The target was the biotinyl-binding domain of Saccharomyces cerevisiae pyruvate carboxylase 1.

Target sequence: KADMHDPLHIGAPMAGVIVEVKVHKGSLIKKGQPVAVLSAMKMEMIISSPSDGQVKEVFVSDGENVDSSDLLVLLE

Starting nanobody, numbered sequentially along its chain: DVQLVESGGGLVQAGGSLRLSCAASGFTLSDYDMYWGRQAPGKGREWVSGILGGGTIKAYASSVKGRFTISRDNAKNTLYLQMNNLKPEDTALYYCAKAIDDAGLEFYWGQGTQVTVSS

Here is the predicted structure of the unmutated complex.
Amino acid sequence: KADMHDPLHIGAPMAGVIVEVKVHKGSLIKKGQPVAVLSAMKMEMIISSPSDGQVKEVFVSDGENVDSSDLLVLLE
Amino acid sequence: DVQLVESGGGLVQAGGSLRLSCAASGFTLSDYDMYWGRQAPGKGREWVSGILGGGTIKAYASSVKGRFTISRDNAKNTLYLQMNNLKPEDTALYYCAKAIDDAGLEFYWGQGTQVTVSS
């Protein structure tokens, strides 16, 4: 589970299906950069990084079901 | 009191653009997940776009992706929907909504602004 208040944790805002993961371990990312797309509520939700960082770990894959607050990407 | 007042609707030709505004009062708009929805005549309501996670998550229905852009101005406590390349099927009453609870099952809605797209 993500700590939704931690800027190094990028978590799911609600239950849905991961449409696309845009990053991999080691990716350098900037604040505001899209990292994943989640399908929920009949919408595609573009999840952006809240901070600059490097991807330490990716916990999900394209097509995977997630629940609210599941950790998707960890930054360092 | 929570109030949401939509404006900016009107009659527009297909291919045209409109920007809708949702002026919020009684709460700080940036503290809540905010959405745009619409209801066409004889149809149920559908969600169109949302801005969530303190602004880090922007959502769009597939039918409007690439054509509509959600945004907000925190200083004016106002939510916007920029609508480009409008089509007759976009004709609907458009309303903004504020989530009431953490589960996203309850919402405050405005009264809406009519958008009519002629061919």
């Amino acid at each position: 589970k993500a700590d939704m208040h931690d800027p190094l944790h990028i978590g799911a805002p609600m239950a849905g299906v991961i449409v696309e993961v845009k990053v991999h371990k080691g990716s350098l990312i900037k604040k505001g950069q899209p990292v994943a797309v989640l399908s929920a509520m009949k919408m595609e939700m573009i999840i952006s990084s809240p901070s600059d960082g490097q991807v330490k770990e990716v916990f999900v894959s394209d097509g995977e079901n997630v629940d609210s607050s599941d950790l998707l990407v960890l930054l360092e | 009191d929570v109030q949401l007042v939509e404006s900016g609707g009107g009659l527009v030709q297909a291919g045209g653009s409109l920007r809708l505004s949702c002026a919020a009062s009684g709460f700080t708009l940036s503290d809540y997940d905010m959405y745009w929805g619409r209801q066409a005549p004889g149809k149920g309501r559908e969600w169109v776009s949302g801005i969530l996670g303190g602004g880090t998550i922007k959502a769009y229905a597939s039918s409007v992706k690439g054509r509509f852009t959600i945004s907000r101005d925190n200083a004016k406590n106002t939510l916007y929907l920029q609508m480009n390349n409008l089509k007759p099927e976009d004709t609907a009453l458009y309303y903004c909504a504020k989530a009431i609870d953490d589960a996203g099952l309850e919402f405050y809605w405005g009264q809406g602004t009519q958008v009519t797209v002629s061919s």

Every binding outcome here was computed from predicted structures, and nothing was measured.

## Design 1: K58T

K58T replaced a CDR2 lysine whose backbone hydrogen-bonded to that of target Ile46. Against the starting nanobody, the swap was predicted to make a far poorer binder. No reliable placement emerged, so contacts could not explain the loss. The start remained the working design.

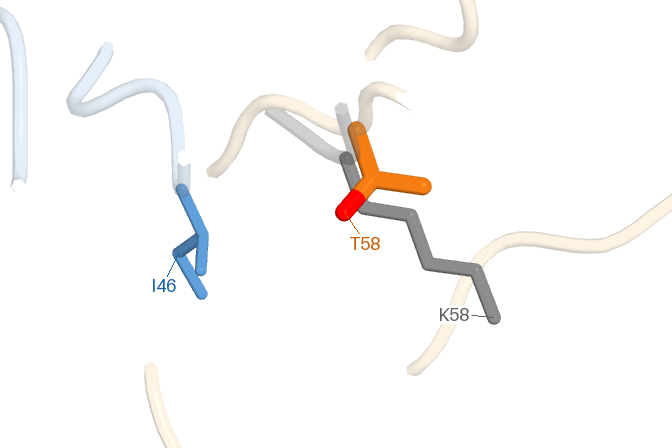
K58T beside target Ile46, with the old side chain gray, the new one orange and target residues blue. Throughout, dashed lines are the polar contacts of just the one model drawn; the discussion ignores those that don't recur across predictions.

## Design 2: T56H+K58V

T56H+K58V changed Lys58 together with Thr56, which shared a backbone hydrogen bond with target Ser48 and rested against Pro50. With the start as the baseline, the pair raised predicted affinity and became the working design. Both backbone bonds survived and His56 added packing against Ser48, while binder Ile57 lost target Met45. The ring may have helped, but neither swap was tested alone.

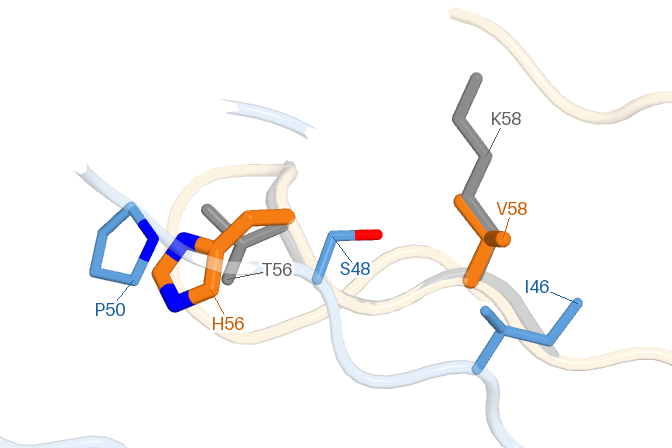
T56H+K58V with target Ile46, Ser48 and Pro50.

## Design 3: I57V+D102Y

I57V+D102Y shortened Ile57, which touched target Pro13 and Ile47, and replaced CDR3 Asp102, which had no stable partner. Modelled recognition was about equal to that of the working design, so neither swap was kept. Val57 held the same contacts and Tyr102 gained none. Binder Leu52 shifted from target Met45 to Pro13 and Met14, and His56 lost target Pro50, changes that may have offset each other.

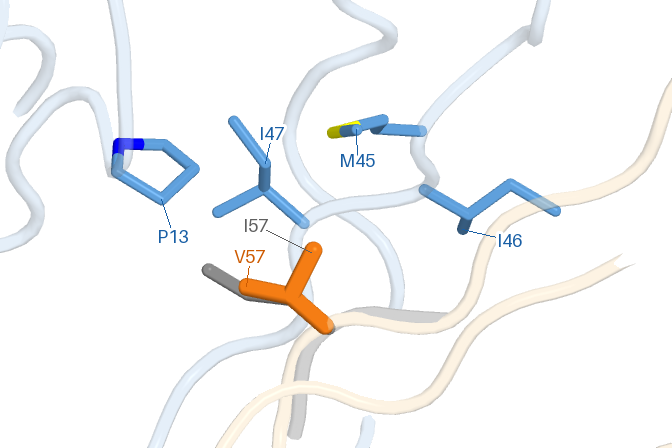
I57V with target Pro13, Met45, Ile46 and Ile47.

## Design 4: L52N+H56Y+I57F

L52N+H56Y+I57F altered three CDR2 contacts with the target: Leu52 on Met45, His56 on Ser48 and Pro50, and Ile57 on Pro13 and Ile47. Against the working design, this was predicted to give a far poorer binder and was dropped. The binding arrangement was uncertain, and no single swap could be blamed.

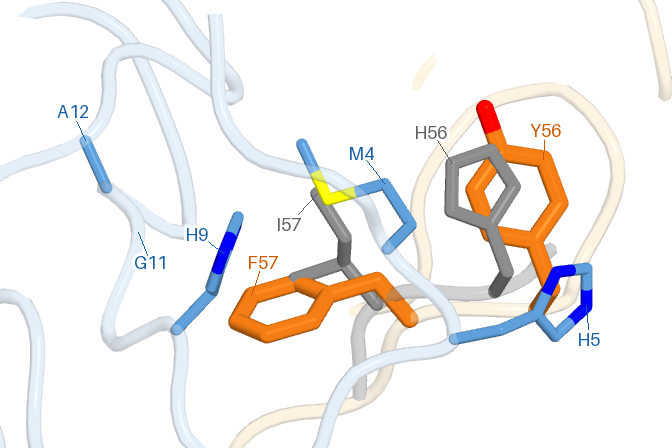
I57F+H56Y near target Met4, His5 and His9, with the old binder laid onto the new pose.

## Design 5: H56A

H56A removed the ring that lay against target Ser48 and Pro50. Relative to the working design, it lowered computed affinity, and His56 stayed. Ala56 kept the backbone bond to Ser48 but lost the packing, although binder Ile57 regained target Met45. A methyl group was probably too small to cover this patch.

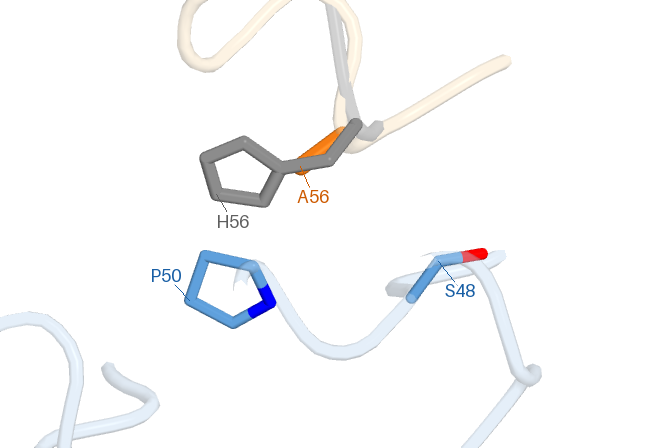
H56A with target Ser48 and Pro50.

## Design 6: L52F+H56Q

L52F+H56Q enlarged the leucine touching target Met45 and put a flexible amide where His56 met target Ser48 and Pro50. Predicted recognition was far poorer than in the working design, which was retained. With no dependable model of the complex, crowding at 52 and loss of the ring at 56 were only possible explanations.

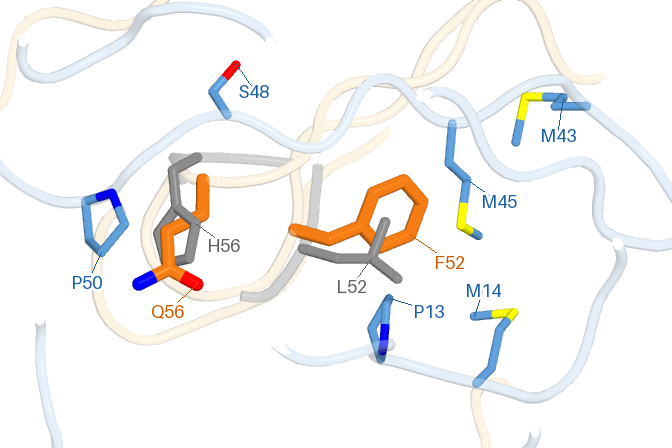
H56Q+L52F with target Pro13, Met14, Met43, Met45, Ser48 and Pro50.

## Design 7: L52N+H56T+I57V

L52N+H56T+I57V replaced the side chains facing, respectively, target Met45, the Ser48/Pro50 patch and the Pro13/Ile47 patch. The result was predicted to be a far poorer binder than the working design and was set aside. Its placement was unreliable. Since Val57 had been tolerated earlier, suspicion fell on polar Asn52 or the missing ring at 56.

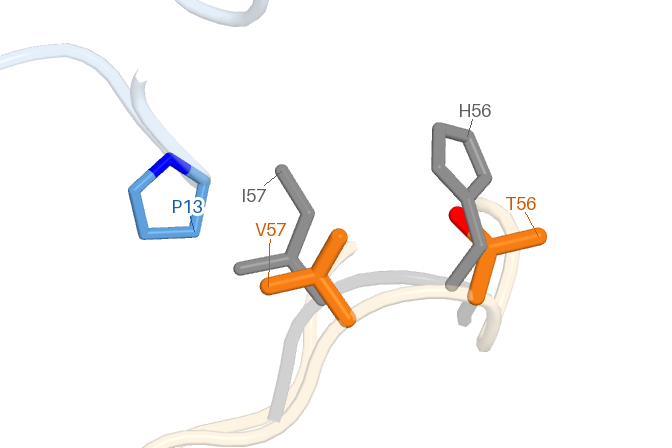
I57V+H56T near target Pro13, with the old binder overlaid on the new pose.

## Design 8: H56F

H56F exchanged the imidazole lying on target Ser48 and Pro50 for a phenyl ring. With the working design as the baseline, it raised predicted affinity and was carried forward. Phe56 kept the backbone bond and spread across target Lys31, Ser48, Ser49 and Pro50, while binder Leu52 loosened from target Met45. The larger, nonpolar face probably suited the proline ring and the lysine's hydrocarbon stem.

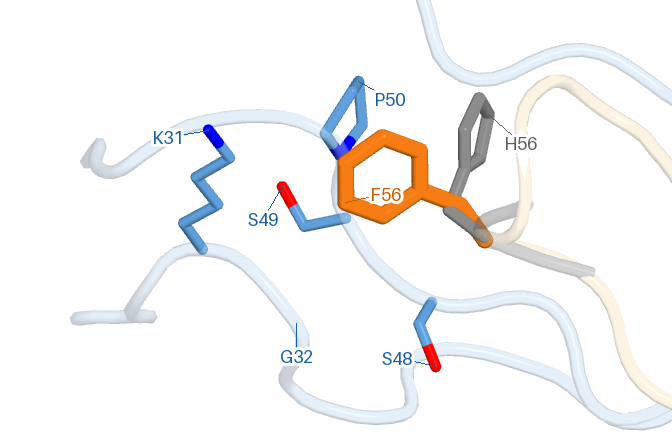
H56F with target Lys31, Gly32, Ser48, Ser49 and Pro50.

## Design 9: Y35L+L52M+F56G

Y35L+L52M+F56G changed CDR1 Tyr35, which lay against target Met41 and Met43, and Leu52, which grazed target Pro13, Met14 and Met45. It also removed the ring spanning target Lys31 and Ser48 through Pro50. Modelled recognition was far poorer than in the working design, and the swaps were discarded. No trustworthy complex emerged, though losing both aromatic side chains was a plausible cause.

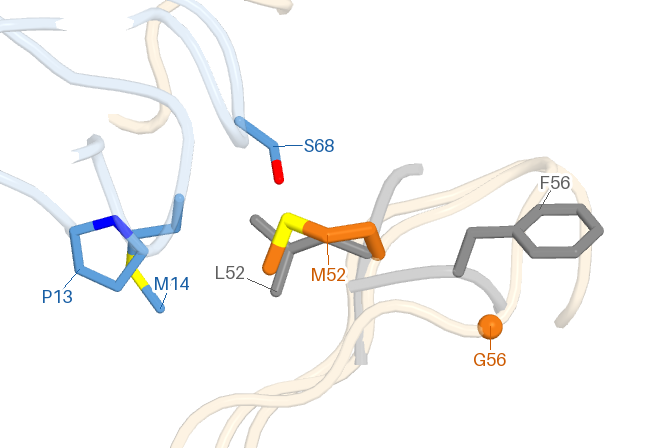
F56G+L52M near target Pro13, Met14 and Ser68, with the old binder laid onto the new pose.

## Design 10: I57V+V58I+G104K

I57V+V58I+G104K changed Ile57, on target Pro13 and Ile47, Val58, backbone-bonded to target Ile46, and CDR3 Gly104, which had no lasting contact. Against the working design, the set was predicted to make a better binder, and all three swaps were adopted. Val57 added target Met45, Ile58 kept the backbone bond, and Lys104 found no steady partner. The CDR2 strand may have fitted more closely, but Val57 had not reached Met45 in design 3, and the credit could not be assigned.

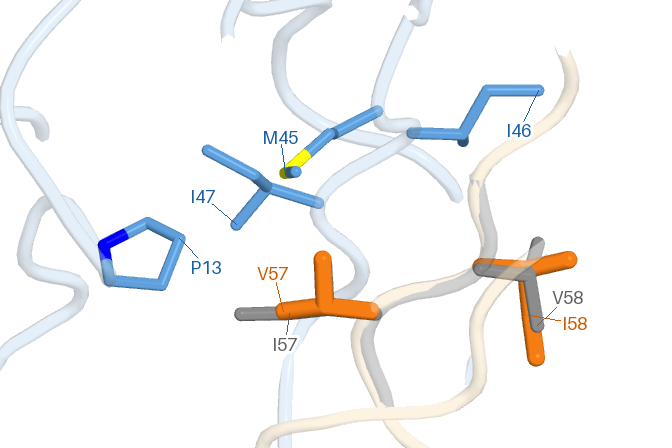
I57V+V58I with target Pro13, Met45, Ile46 and Ile47.

## Design 11: G53A+F56T+D102L

G53A+F56T+D102L replaced Gly53, which had no stable contact, Phe56, now on target Lys31, Gly32, Ser49 and Pro50, and Asp102, now on target Met14. The set sharply lowered computed affinity relative to the working design and was dropped. Thr56 hydrogen-bonded to and touched only target Ser48, Leu102 met target Met41, and Ala53 stayed unengaged. Binder Tyr35 lost Met41, while Leu52 gained target Pro13 and Met14. Losing the ring's broad coverage probably contributed.

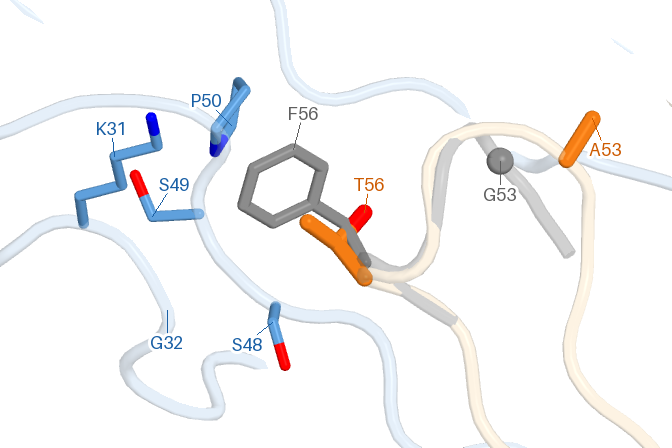
F56T+G53A with target Lys31, Gly32, Ser48, Ser49 and Pro50.

## Design 12: Y35W+L52V+D102I

Y35W+L52V+D102I changed Tyr35, on target Met41 and Met43, Leu52, brushing target Met14 and Met45, and Asp102, on Met14. Predicted recognition was poorer than in the working design, which stood. Trp35 added Met14 and Met45, and Ile102 added Met41, but Val52 only grazed target Pro13 and Phe56 lost target Ser49. Extra bulk among the methionines may have shifted CDR2.

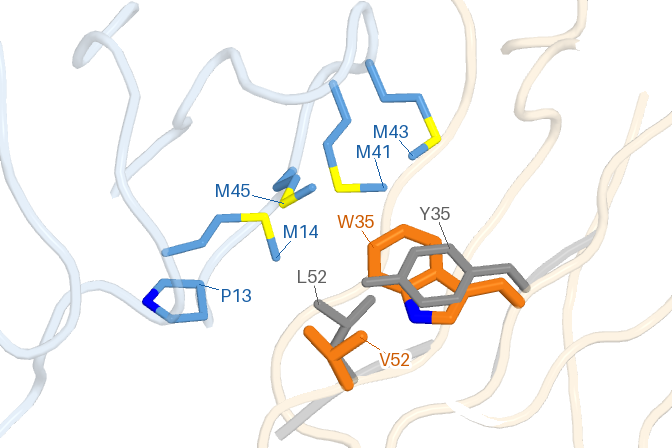
Y35W+L52V with target Pro13, Met14, Met41, Met43 and Met45.

## Design 13: L52F+F56Y+K104R

L52F+F56Y+K104R enlarged Leu52, lightly touching target Met14 and Met45, added a hydroxyl to the ring on the target's Lys31/Pro50 patch, and replaced unpartnered Lys104. Against the working design, this was predicted to give a poorer binder and was not kept. Phe52 settled against both methionines, Tyr56 retained the ring's contacts, and Arg104 gained none. Binder Val57 lost Met45, perhaps through competition from Phe52.

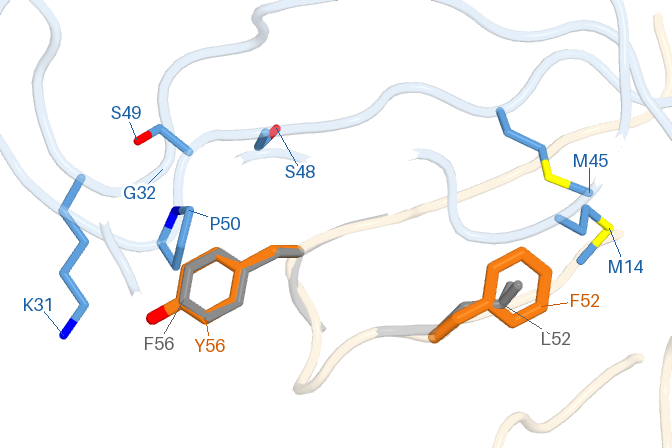
F56Y+L52F with target Met14, Lys31, Gly32, Met45 and Ser48 through Pro50.

## Design 14: Y35W+G50V+V57W

Y35W+G50V+V57W enlarged Tyr35, on target Met41 and Met43, Gly50, just reaching Met43, and Val57, on target Pro13, Met45 and Ile47. With the working design as the baseline, the swaps greatly lowered expected affinity and were discarded. The binder could not be placed with confidence, so overcrowding remained a guess.

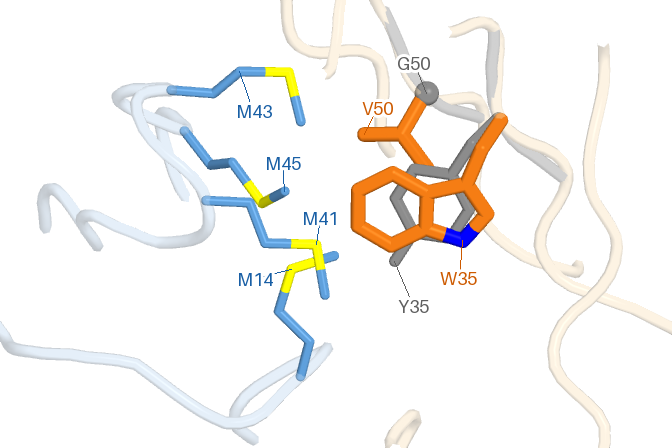
Y35W+G50V near target Met14, Met41, Met43 and Met45, with the old binder overlaid on the new pose.

## Design 15: F56I

F56I put a branched aliphatic chain in place of the ring covering target Lys31, Gly32, Ser49 and Pro50. Modelled recognition was far poorer than in the working design, and Phe56 stayed. No reliable contacts could be read, but this lone swap suggested that hydrophobicity was insufficient without a flat ring.

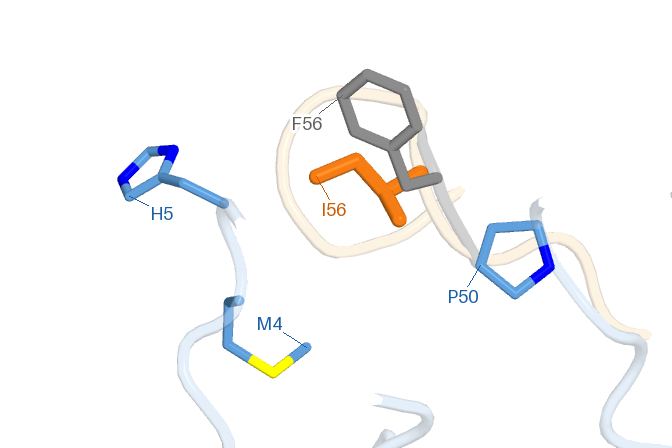
F56I near target Met4, His5 and Pro50, with the old binder laid onto the new pose.

## What the predictions favored

The best overall was design 10, carrying T56F+I57V+K58I+G104K. It had a confidently modelled interface and was predicted to bind far better than the start.

Final sequence: DVQLVESGGGLVQAGGSLRLSCAASGFTLSDYDMYWGRQAPGKGREWVSGILGGGFVIAYASSVKGRFTISRDNAKNTLYLQMNNLKPEDTALYYCAKAIDDAKLEFYWGQGTQVTVSS

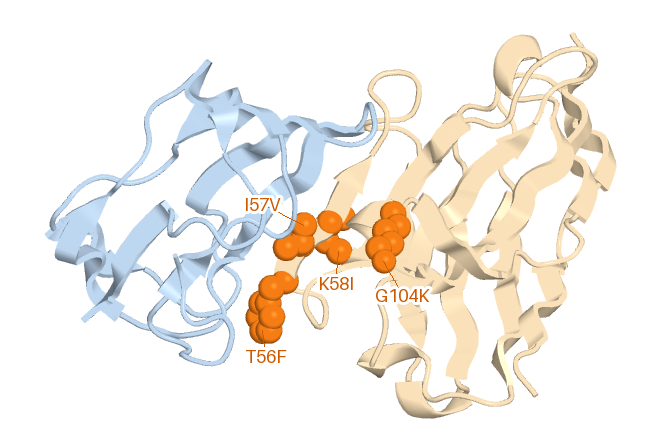
The final complex, with the target pale blue, the binder pale orange and side chains that differ from the start as orange spheres.

The predictions favored a binder that paired with the target's strand, through backbone bonds from binder positions 56, 58 and 60 to target Ser48, Ile46 and Glu44. The clearest preference was a flat, nonpolar ring at 56, where phenylalanine beat histidine and isoleucine in single swaps. Valine or isoleucine suited 57 and 58, although that evidence came from combined swaps. Lys104 had no demonstrated role.

The favored interface also covered the target's methionines, with binder Tyr35 and Trp47 on Met41 and Met43, small Ala59 on Met43 and Met45, and Asp102 on Met14. Binder Lys65 formed a salt bridge with target Glu44. Binder positions 47, 59, 60 and 65 were never varied.

The predictions argued against threonine at 58 and against removing the ring at 56. Less directly, they disfavored replacing Tyr35 or Leu52 or putting an aromatic residue at 57, changes that appeared only in combinations predicted to bind more weakly.